The site to be covered on this target, a PadR family transcriptional regulator from Haematobacter, mixes two kinds of surface. One is greasy: Leu47, Leu81, Leu133, Ala136, Ile137, Ala140, Phe144 and Met147. Around it lie positive charges (Arg45, Lys46, Arg139, Arg143, Arg148), one acid (Glu151), and a loop from Gly80 to Ser85 with exposed backbone. A binder has to bury the first without leaving the polar groups unanswered.

Target: MRHIFHHHHHHHRFHPGPEGRRGGGSPSRRDGESRFSERRFMRGRKLSAEGMQLLILSLIAEQPRHGYEIIRAVEELSQGLYVPSPGVIYPALSYLEDAGLAEAQTDGNRRSYSPTEAGRAHLADAQEAVEALRRAIGRAGDRFDEMRRSEGDDGRHKRPFSETRMALRAALFDLREAPPEVRERAGEILRRTVAELRGLQDKD

The starting binder was a 76-residue helical miniprotein.

Starting binder: SGKEALEMLPKAINQFLDGDTKSMLKSFSFASKKLPENPKRKEYFDFLQDIVEEFGDEEQEDLPDELEEIFDKYVS

Co-folded model of the target and the binder:
Amino acid sequence: MRHIFHHHHHHHRFHPGPEGRRGGGSPSRRDGESRFSERRFMRGRKLSAEGMQLLILSLIAEQPRHGYEIIRAVEELSQGLYVPSPGVIYPALSYLEDAGLAEAQTDGNRRSYSPTEAGRAHLADAQEAVEALRRAIGRAGDRFDEMRRSEGDDGRHKRPFSETRMALRAALFDLREAPPEVRERAGEILRRTVAELRGLQDKD
Amino acid sequence: SGKEALEMLPKAINQFLDGDTKSMLKSFSFASKKLPENPKRKEYFDFLQDIVEEFGDEEQEDLPDELEEIFDKYVS
């Protein structure tokens, strides 16, 4: 007696894939061929949670990094195309610590992250995937940079103070669950900073 | 202005890469309505489609119907 069990599980879909699994129609285009190749090699490289975890591991394996330095490293890798939010980076770091893949050391008032031995082994097992992910991010960044240059306004539209802004965002994110008195003091610091910066415009 | 709409396209890409599809759709829809049709607009829409295909979740076809409709309307 044979079980013929043939199910298409469409729990959360309204548009089941008909005969093809290819995204945009016929494969007569050049980019269609390129996308097909890259999809087969890009397993686990989506900027899913797992992709971000691998990317972070690869960055802290190069050198210990604070969370804001990880954000900056991704921005640099993508030439400004992608600046991850702290709400993506810090939960990924927390997961890596809980999984025993990363560890943190206190460096002044900040945590510096580096991989554990298990984290290094995990990264080594995924090295091809990580390298392809980093290349894909770099290619997207190259294209983004080219598009900005073709606008005729490239370097002059770069955001000043980007490193300091990222550090500030990370510091404020760390305070999101701080006691109200601490958050109130942070607000005072910010208001003073804004006032001082605006005062610079009054000088000759 | 066209300058403001062009800034919304990189923002939409960033929101997509962050996994914030809801915000990405709002930013992309706003840019689509405000940015007049021209070759530069098409270039950015093609780029967004490539980013979604390269970095998006390709299994299960879990992309929102709204995203597919926007691509069909503006990238075809």

Its first helix lay along the target's Leu81–Ser85 loop, with Asn14 and Asp18 making hydrogen bonds there. Its third helix set Phe47 and Phe55 into the greasy patch and pointed acids at the target's arginines. Everything below, structures and binding effects alike, came from computation; nothing was measured. Each mutant was compared with the working design, the best binder so far.

## Glu43→Asp

Glu43, on the binder's third helix, packed against the target's Met147. The mutation kept the negative charge and shortened the side chain. The Glu43→Asp variant was predicted to be a better binder than the working design, and it was carried forward. Asp43 itself made only slight contact with Arg143 and Met147, but the pose shifted and binder Leu6 now packed on Met147, Arg148 and Glu151. The smaller side chain may have permitted that shift.

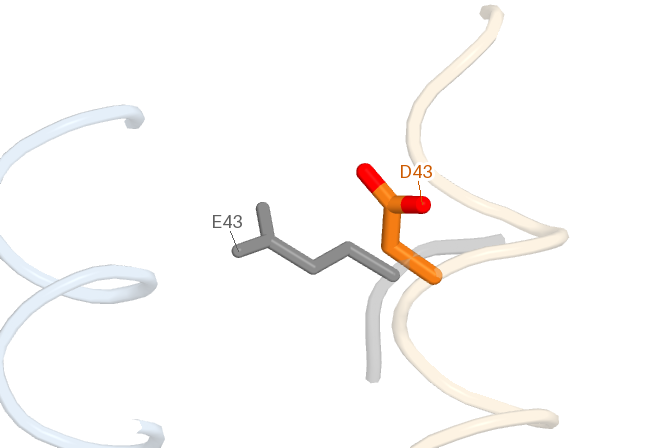
Glu43→Asp, with the old side chain in gray and the new one in orange; target residues would be blue, but none is close enough to be drawn. These views use one predicted model apiece and draw its polar contacts as dashes; some don't hold up in repeat predictions, and the text doesn't count them.

## Phe71→Leu

Phe71 sits on the fourth helix and had no steady contact with the target. The mutation exchanged an aromatic ring for a smaller aliphatic side chain. Against the target, the Phe71→Leu form was predicted to perform worse than the working design, which stayed as it was. Leu71 did not touch the target steadily either, and although the pose shifted, the contacts do not explain the loss.

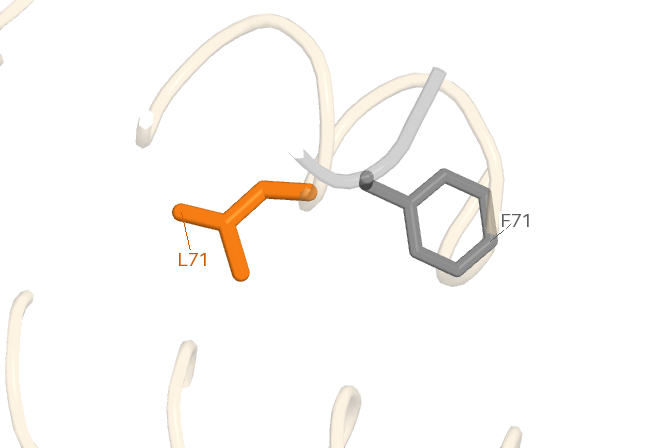
Phe71→Leu on the fourth helix, where no target residue is close enough to be drawn.

## Pro10→Trp/Glu54→Trp

Pro10, on the first helix, packed on the target's Phe144. Glu54, on the third, formed salt bridges with Arg45 and Arg139 and packed on Ala136. Both became tryptophan. For Pro10→Trp/Glu54→Trp vs. the working design, the predicted advantage went strongly to the working design, which was kept. The mutant's placement on the target was too uncertain to read new contacts from. Losing a negative charge opposite two arginines is a likely contributor, though the two mutations cannot be separated.

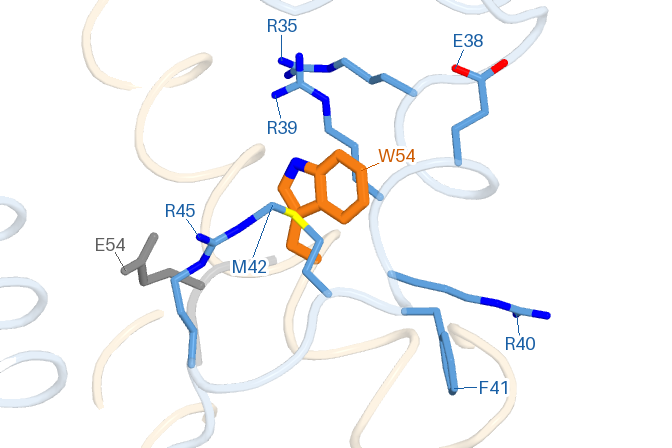
Glu54→Trp, shown near target residues including Arg39, Met42 and Arg45.

## Asp18→Ser/Tyr44→Asn

Asp18, on the first helix, hydrogen-bonded to the target's Tyr82 and packed on Val88. Tyr44, on the third, packed on Met147 and hydrogen-bonded to Glu151. The model suggested that Asp18→Ser/Tyr44→Asn left affinity for the target far lower than before, so the working design stood. No reliable pose was available for the mutant. Both replacements are smaller, and Asn44 lacks an aromatic ring to cover Met147; either change, or both, may have cost binding.

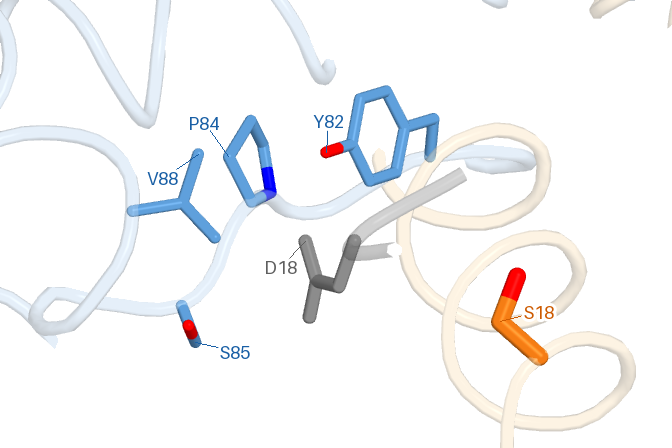
Asp18→Ser beside the target's Tyr82, Pro84, Ser85 and Val88.

## Lys42→Glu/Glu69→Asp

Neither Lys42, on the third helix, nor Glu69, on the fourth, had a steady target contact. The first mutation reversed a charge; the second only shortened an acid. On the matter of Lys42→Glu/Glu69→Asp, binding was predicted to suffer badly, and the mutant was dropped. Its pose could not be trusted, and the contacts lost at the interface do not account for the result, since there were none to lose at these positions.

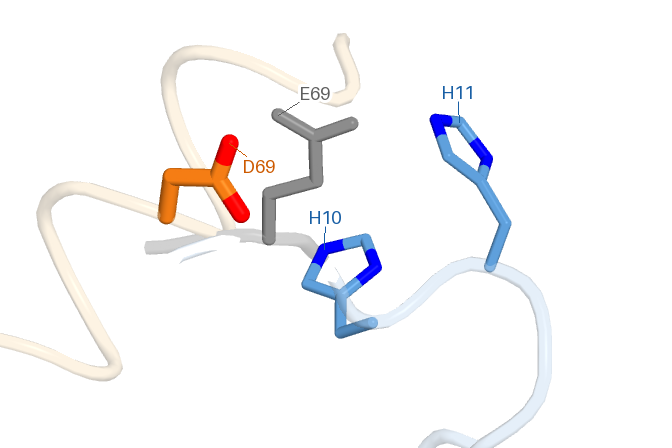
Glu69→Asp, with the target's His10 and His11 nearby.

## Asn14→Asp/Lys42→Met

The side chain of Asn14, on the first helix, hydrogen-bonded to the backbone of the target's Leu81 and Val83 and packed on Tyr82. Lys42 had no steady contact. Asn14→Asp/Lys42→Met was modelled as binding far more weakly than the working design, which was retained. The new pose was again unreliable. One plausible reason is that Asp14 put a negative charge where a neutral amide had met the loop backbone, but the change at 42 may share the blame.

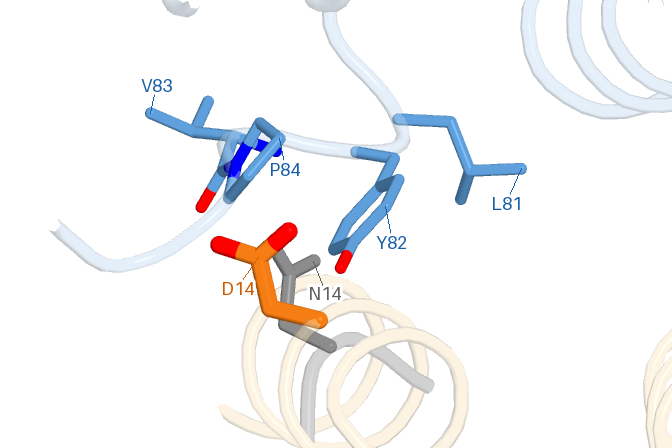
Asn14→Asp at the target loop, with Leu81, Tyr82, Val83 and Pro84.

## Asn14→Val/Phe45→Ile

Here Asn14, with the same loop contacts, became a nonpolar side chain of similar bulk. Phe45, on the third helix and without steady target contact, became isoleucine. The Asn14→Val/Phe45→Ile variant looked, by prediction, like a much worse binder than the working design, and was not kept. No dependable pose emerged. Valine's side chain cannot hydrogen-bond to the loop backbone, which probably mattered, though the contribution of Phe45→Ile is unknown.

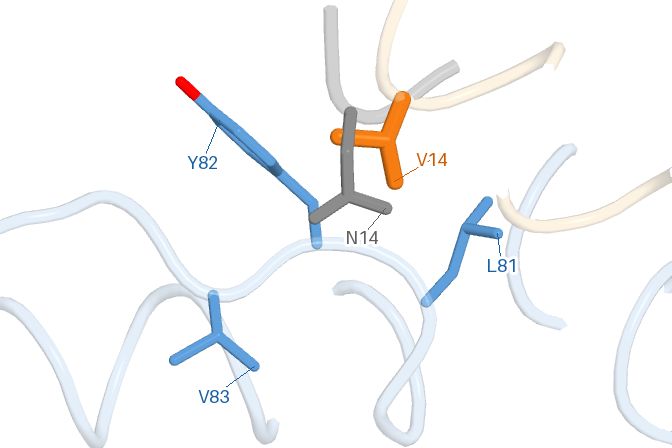
Asn14→Val near the target's Leu81, Tyr82 and Val83.

## Asp50→Tyr

Asp50, on the third helix, formed a salt bridge with the target's Arg143. The mutation replaced its charge with a large aromatic ring. Against the target, the Asp50→Tyr form was predicted to perform about on a par with the working design, which therefore stayed in place. Tyr50 packed on Ala140 and Arg143, while Leu6 lost its packing on Met147 as the pose shifted. The new packing may have roughly offset the lost salt bridge.

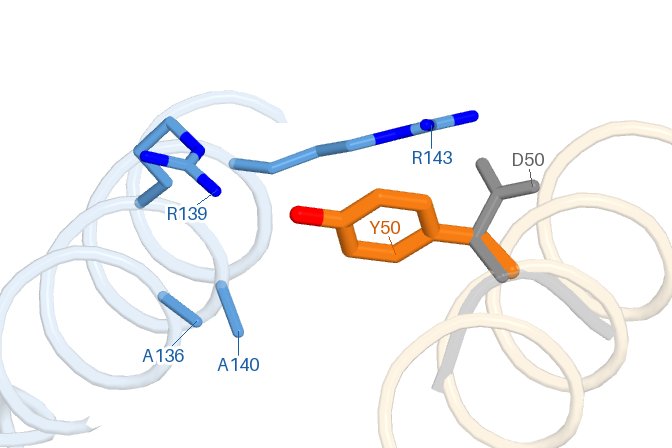
Asp50→Tyr, with the target's Ala136, Arg139, Ala140 and Arg143.

## Glu7→Asp/Glu53→Lys

Glu7, on the first helix, and Glu53, on the third, had no steady contact with the target in the working design. One mutation shortened an acid; the other reversed a charge. For Glu7→Asp/Glu53→Lys vs. the working design, the predicted advantage went to the variant, which was carried forward. The contacts do not explain it: Asp7 touched nothing steadily, Lys53 only grazed Arg39, and the shifted pose lost Leu6's packing on Met147 and Arg148 and Lys40's salt bridge with Glu151.

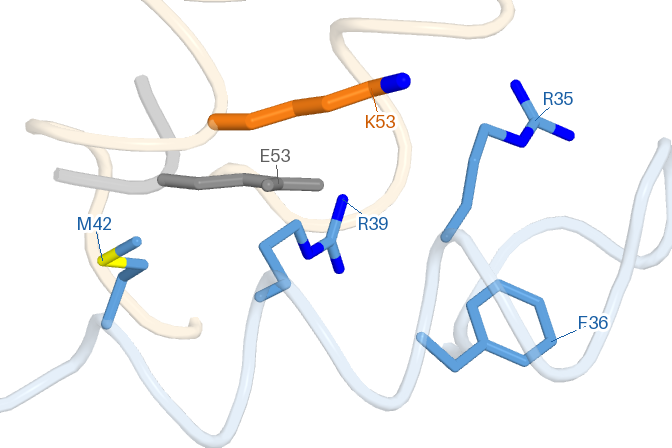
Glu53→Lys, with the target's Arg35, Phe36, Arg39 and Met42.

## Asp57→Tyr

Asp57, in the loop after the third helix, packed on the target's Lys46. The mutation gave up its charge for an aromatic ring. The model suggested that Asp57→Tyr left affinity for the target lower than before, and the working design was unchanged. Tyr57 packed on Phe41 instead, Glu54 gained packing on Ala136, and Phe55 gained a backbone-to-backbone hydrogen bond with Lys46. These gains evidently did not compensate in the prediction, perhaps because a negative charge beside Lys46 had been lost.

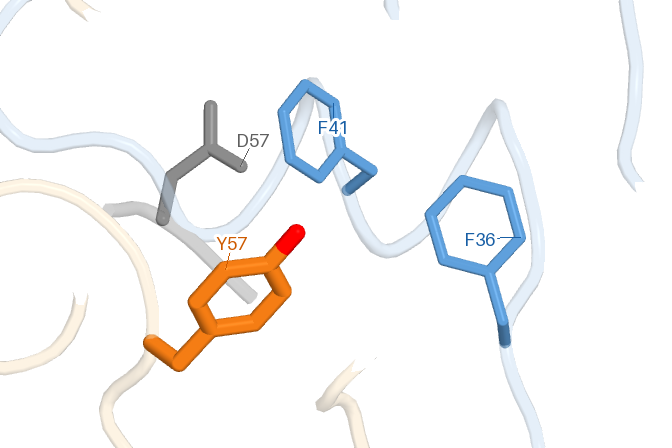
Asp57→Tyr, with the target's Phe36 and Phe41.

## Lys53→Arg/Glu59→Asp

Lys53 made marginal contact with the target's Arg39, and Glu59, in the loop, made no steady contact. Both mutations preserved charge. On the matter of Lys53→Arg/Glu59→Asp, binding was predicted to be essentially unaffected, and the working design was kept. Neither new residue held a steady contact, though Glu54 gained packing on Ala136. Conserved charge at two peripheral positions fits the small effect.

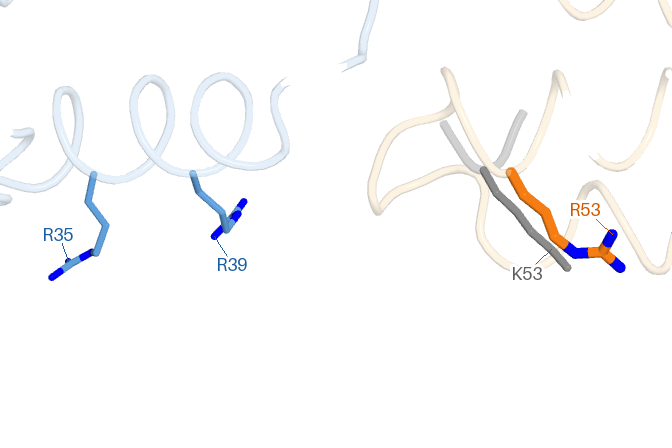
Lys53→Arg, with the target's Arg35 and Arg39.

## Gly2→Leu/Lys40→Leu

Gly2, near the start of the first helix, brushed the target's Glu151. Lys40, in the loop before the third helix, hydrogen-bonded to Ser150. Both became leucine. Gly2→Leu/Lys40→Leu was predicted to bind far more weakly than the working design, which remained. Neither leucine found a steady contact, and Asp57 lost its packing on Lys46, while Glu54 gained packing on Ala136. Replacing a charged, polar lysine with a greasy side chain next to Ser150 and Glu151 probably hurt, but the pair was not separated.

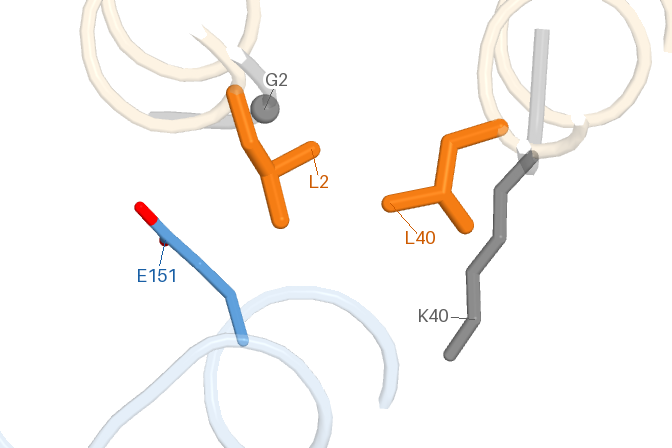
Gly2→Leu and Lys40→Leu, with the target's Glu151.

## Ile13→Phe/Asp57→Ala

Ile13, on the first helix, packed on the target's Leu81, and Asp57 packed on Lys46. The Ile13→Phe/Asp57→Ala variant looked, by prediction, like a far worse binder than the working design, and went no further. Phe13 packed on both Leu81 and Tyr82, and contacts grew at Leu6, Glu54 and Phe55. But Ala57 merely grazed Gly44, and Asp18 lost its hydrogen bond to the backbone of Ser85. Loss of the acid near Lys46 may again have contributed; the effect of Phe13 remains unresolved.

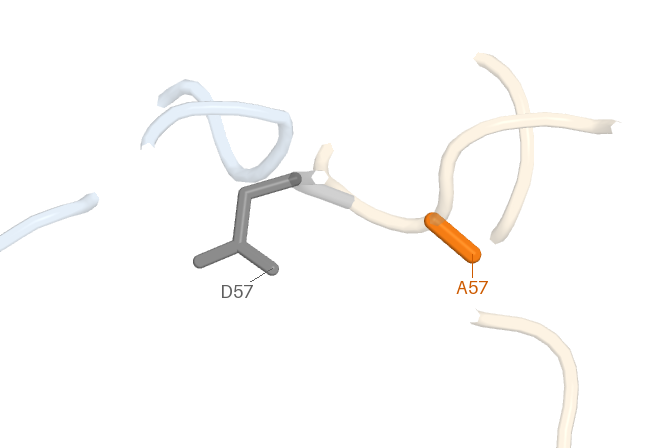
Asp57→Ala in the binder's loop, where no target residue is close enough to be drawn.

## Asn38→Phe/Phe55→Ala

Asn38, in a loop, had no steady target contact. Phe55, near the end of the third helix, packed on the target's Leu133, Ala136 and Ile137. Against the target, the Asn38→Phe/Phe55→Ala form was predicted to perform far worse than the working design, which was retained. The mutant's pose was unreliable. Alanine is too small to fill the space of a phenylalanine in a greasy pocket, a likely reason, although Asn38→Phe came with it.

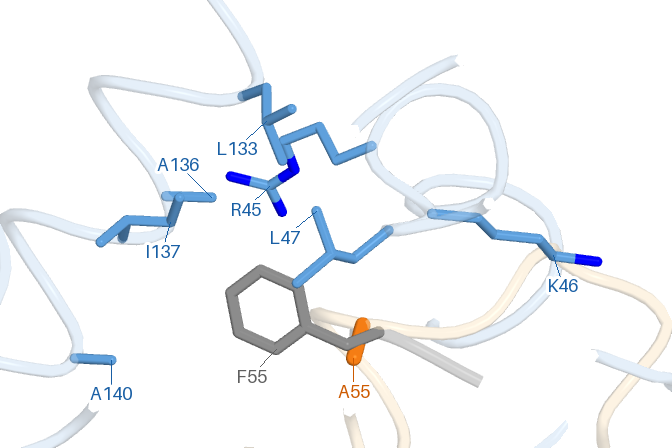
Phe55→Ala among target residues including Leu47, Leu133, Ala136 and Ile137.

## Tyr44→Gln/Asp50→Leu

Tyr44 packed on the target's Met147 and hydrogen-bonded to Glu151; Asp50 held its salt bridge with Arg143. For Tyr44→Gln/Asp50→Leu vs. the working design, the predicted advantage lay heavily with the working design, which stayed. Gln44 kept the hydrogen bond to Glu151 but not the packing on Met147. Leu50 packed on Arg143 without a salt bridge, and Asp57 lost Lys46. The missing aromatic cover over Met147 is one plausible cause, not an isolated one.

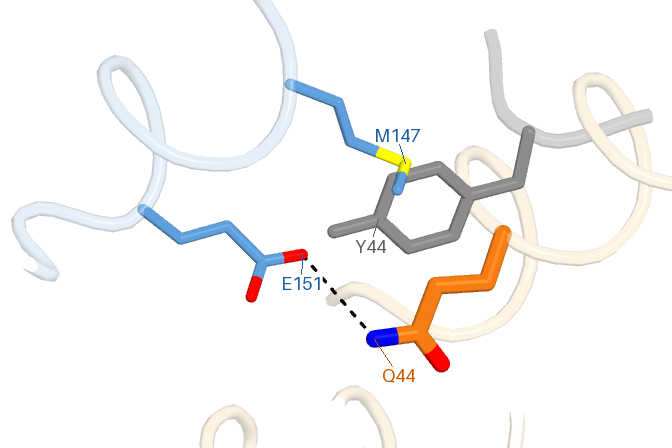
Tyr44→Gln, with the target's Met147 and Glu151.

## Asn14→Glu/Asp62→Ser

Asn14 still hydrogen-bonded to the backbone of Leu81 and Val83 and packed on Tyr82. Asp62, on the fourth helix, had no steady contact. The model suggested that Asn14→Glu/Asp62→Ser left affinity for the target far lower than before, and the mutant was set aside. Its pose could not be relied on. Glutamate is both longer than asparagine and negatively charged, a probable mismatch with the loop, with Asp62→Ser as a possible accomplice.

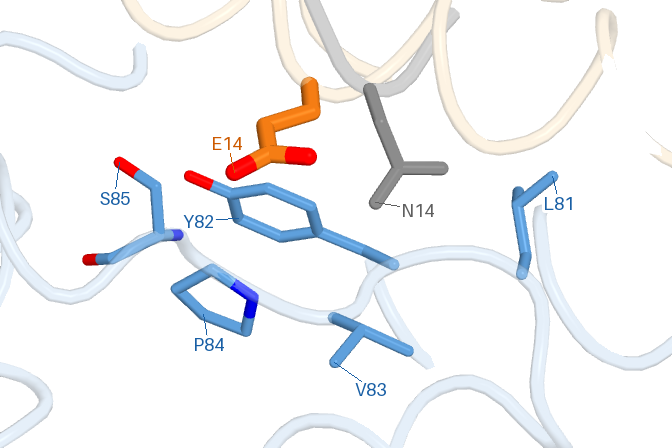
Asn14→Glu at the target loop, with Leu81, Tyr82, Val83, Pro84 and Ser85.

## Lys53→Arg/Glu61→Asn

Lys53 and Glu61, the latter on the fourth helix, each made only slight contact with the target's Arg39. On the matter of Lys53→Arg/Glu61→Asn, binding was predicted to be much the same, so the working design held. Both slight contacts disappeared, while Leu6 gained packing on Met147 and Arg148. Little was lost at Arg39 because little had been there.

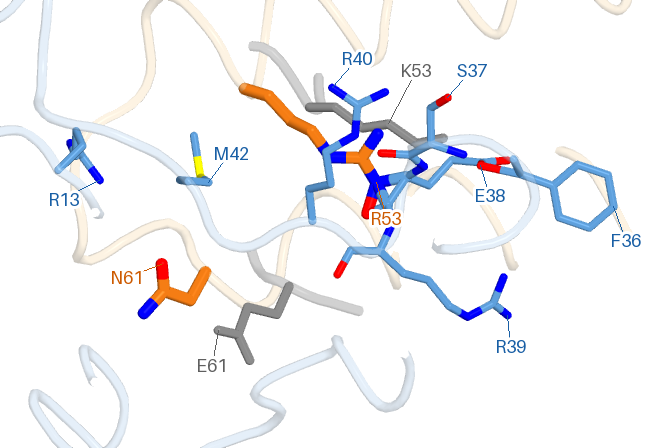
Lys53→Arg and Glu61→Asn, near target residues including Phe36, Arg39 and Met42.

## Pro10→Lys/Asp43→Glu

Pro10 packed on the target's Phe144, and Asp43 barely reached Met147. The second mutation restored the starting residue. Pro10→Lys/Asp43→Glu was predicted to bind more strongly than the working design, and it was carried forward. Lys10 kept the packing on Phe144 and added a side-chain hydrogen bond to the backbone of Gly80. Glu43 packed on Met147, and Leu6 gained Phe144, Met147 and Arg148, while Asp18 lost its hydrogen bond to Ser85. A lysine can offer both a greasy chain and a polar end, which may have helped, but the two mutations were never tested apart.

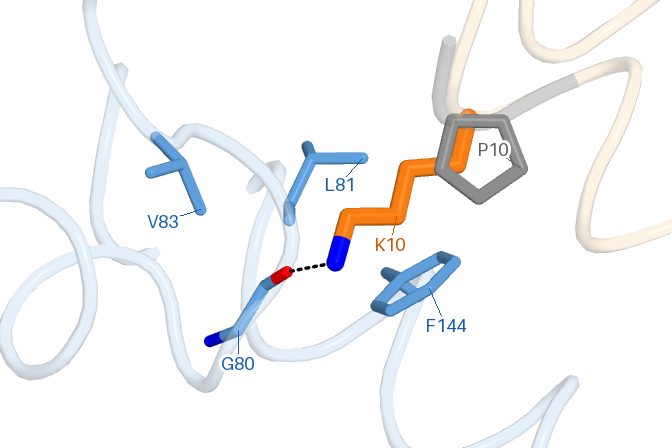
Pro10→Lys, with the target's Gly80, Leu81, Val83 and Phe144.

## The final design

This last mutant was the best of the series, predicted to bind far better than the starting binder. It differs from the start by Glu7→Asp, Pro10→Lys and Glu53→Lys.

Final binder: SGKEALDMLKKAINQFLDGDTKSMLKSFSFASKKLPENPKRKEYFDFLQDIVKEFGDEEQEDLPDELEEIFDKYVS

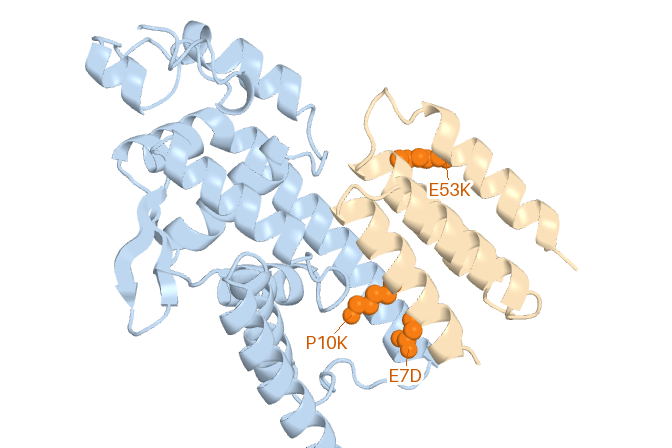
The whole final complex, with the target in pale blue, the binder in pale orange, and the side chains that differ from the start as orange spheres.

## What this target wants from a binder

The predictions favor a greasy core with polar groups placed precisely around it. In the final model, Leu6, Ile13, Leu17, Phe47 and Phe55 supply the core. Keep position 55 large and aromatic; alanine there, in a pair, went with a large loss.

At the target's Leu81–Val83 loop, keep Asn14. Aspartate, valine and glutamate all coincided with large predicted losses, each alongside another mutation. Keep Asp18 too, with the doubt that serine was tried only in a pair. Lysine at 10 is worth keeping for its reach to Phe144 and Gly80.

Near Met147 and Glu151, the predictions favor tyrosine at 44, which both packs and hydrogen-bonds, and lysine at 40. Position 43 accepted either acid, depending on the rest of the design.

Opposite the target's positive charges, favor acids at 54 and 57. Tyrosine at 57 was worse on its own. Position 50 is more forgiving: tyrosine alone roughly matched aspartate, while leucine fell short only in a pair. At 53, lysine and arginine seemed interchangeable.

Avoid trading polar contacts for bulk or grease, and do not assume that residues away from the target are free to change: Phe71→Leu alone was predicted to weaken binding, and both pairs that altered Lys42 did so severely.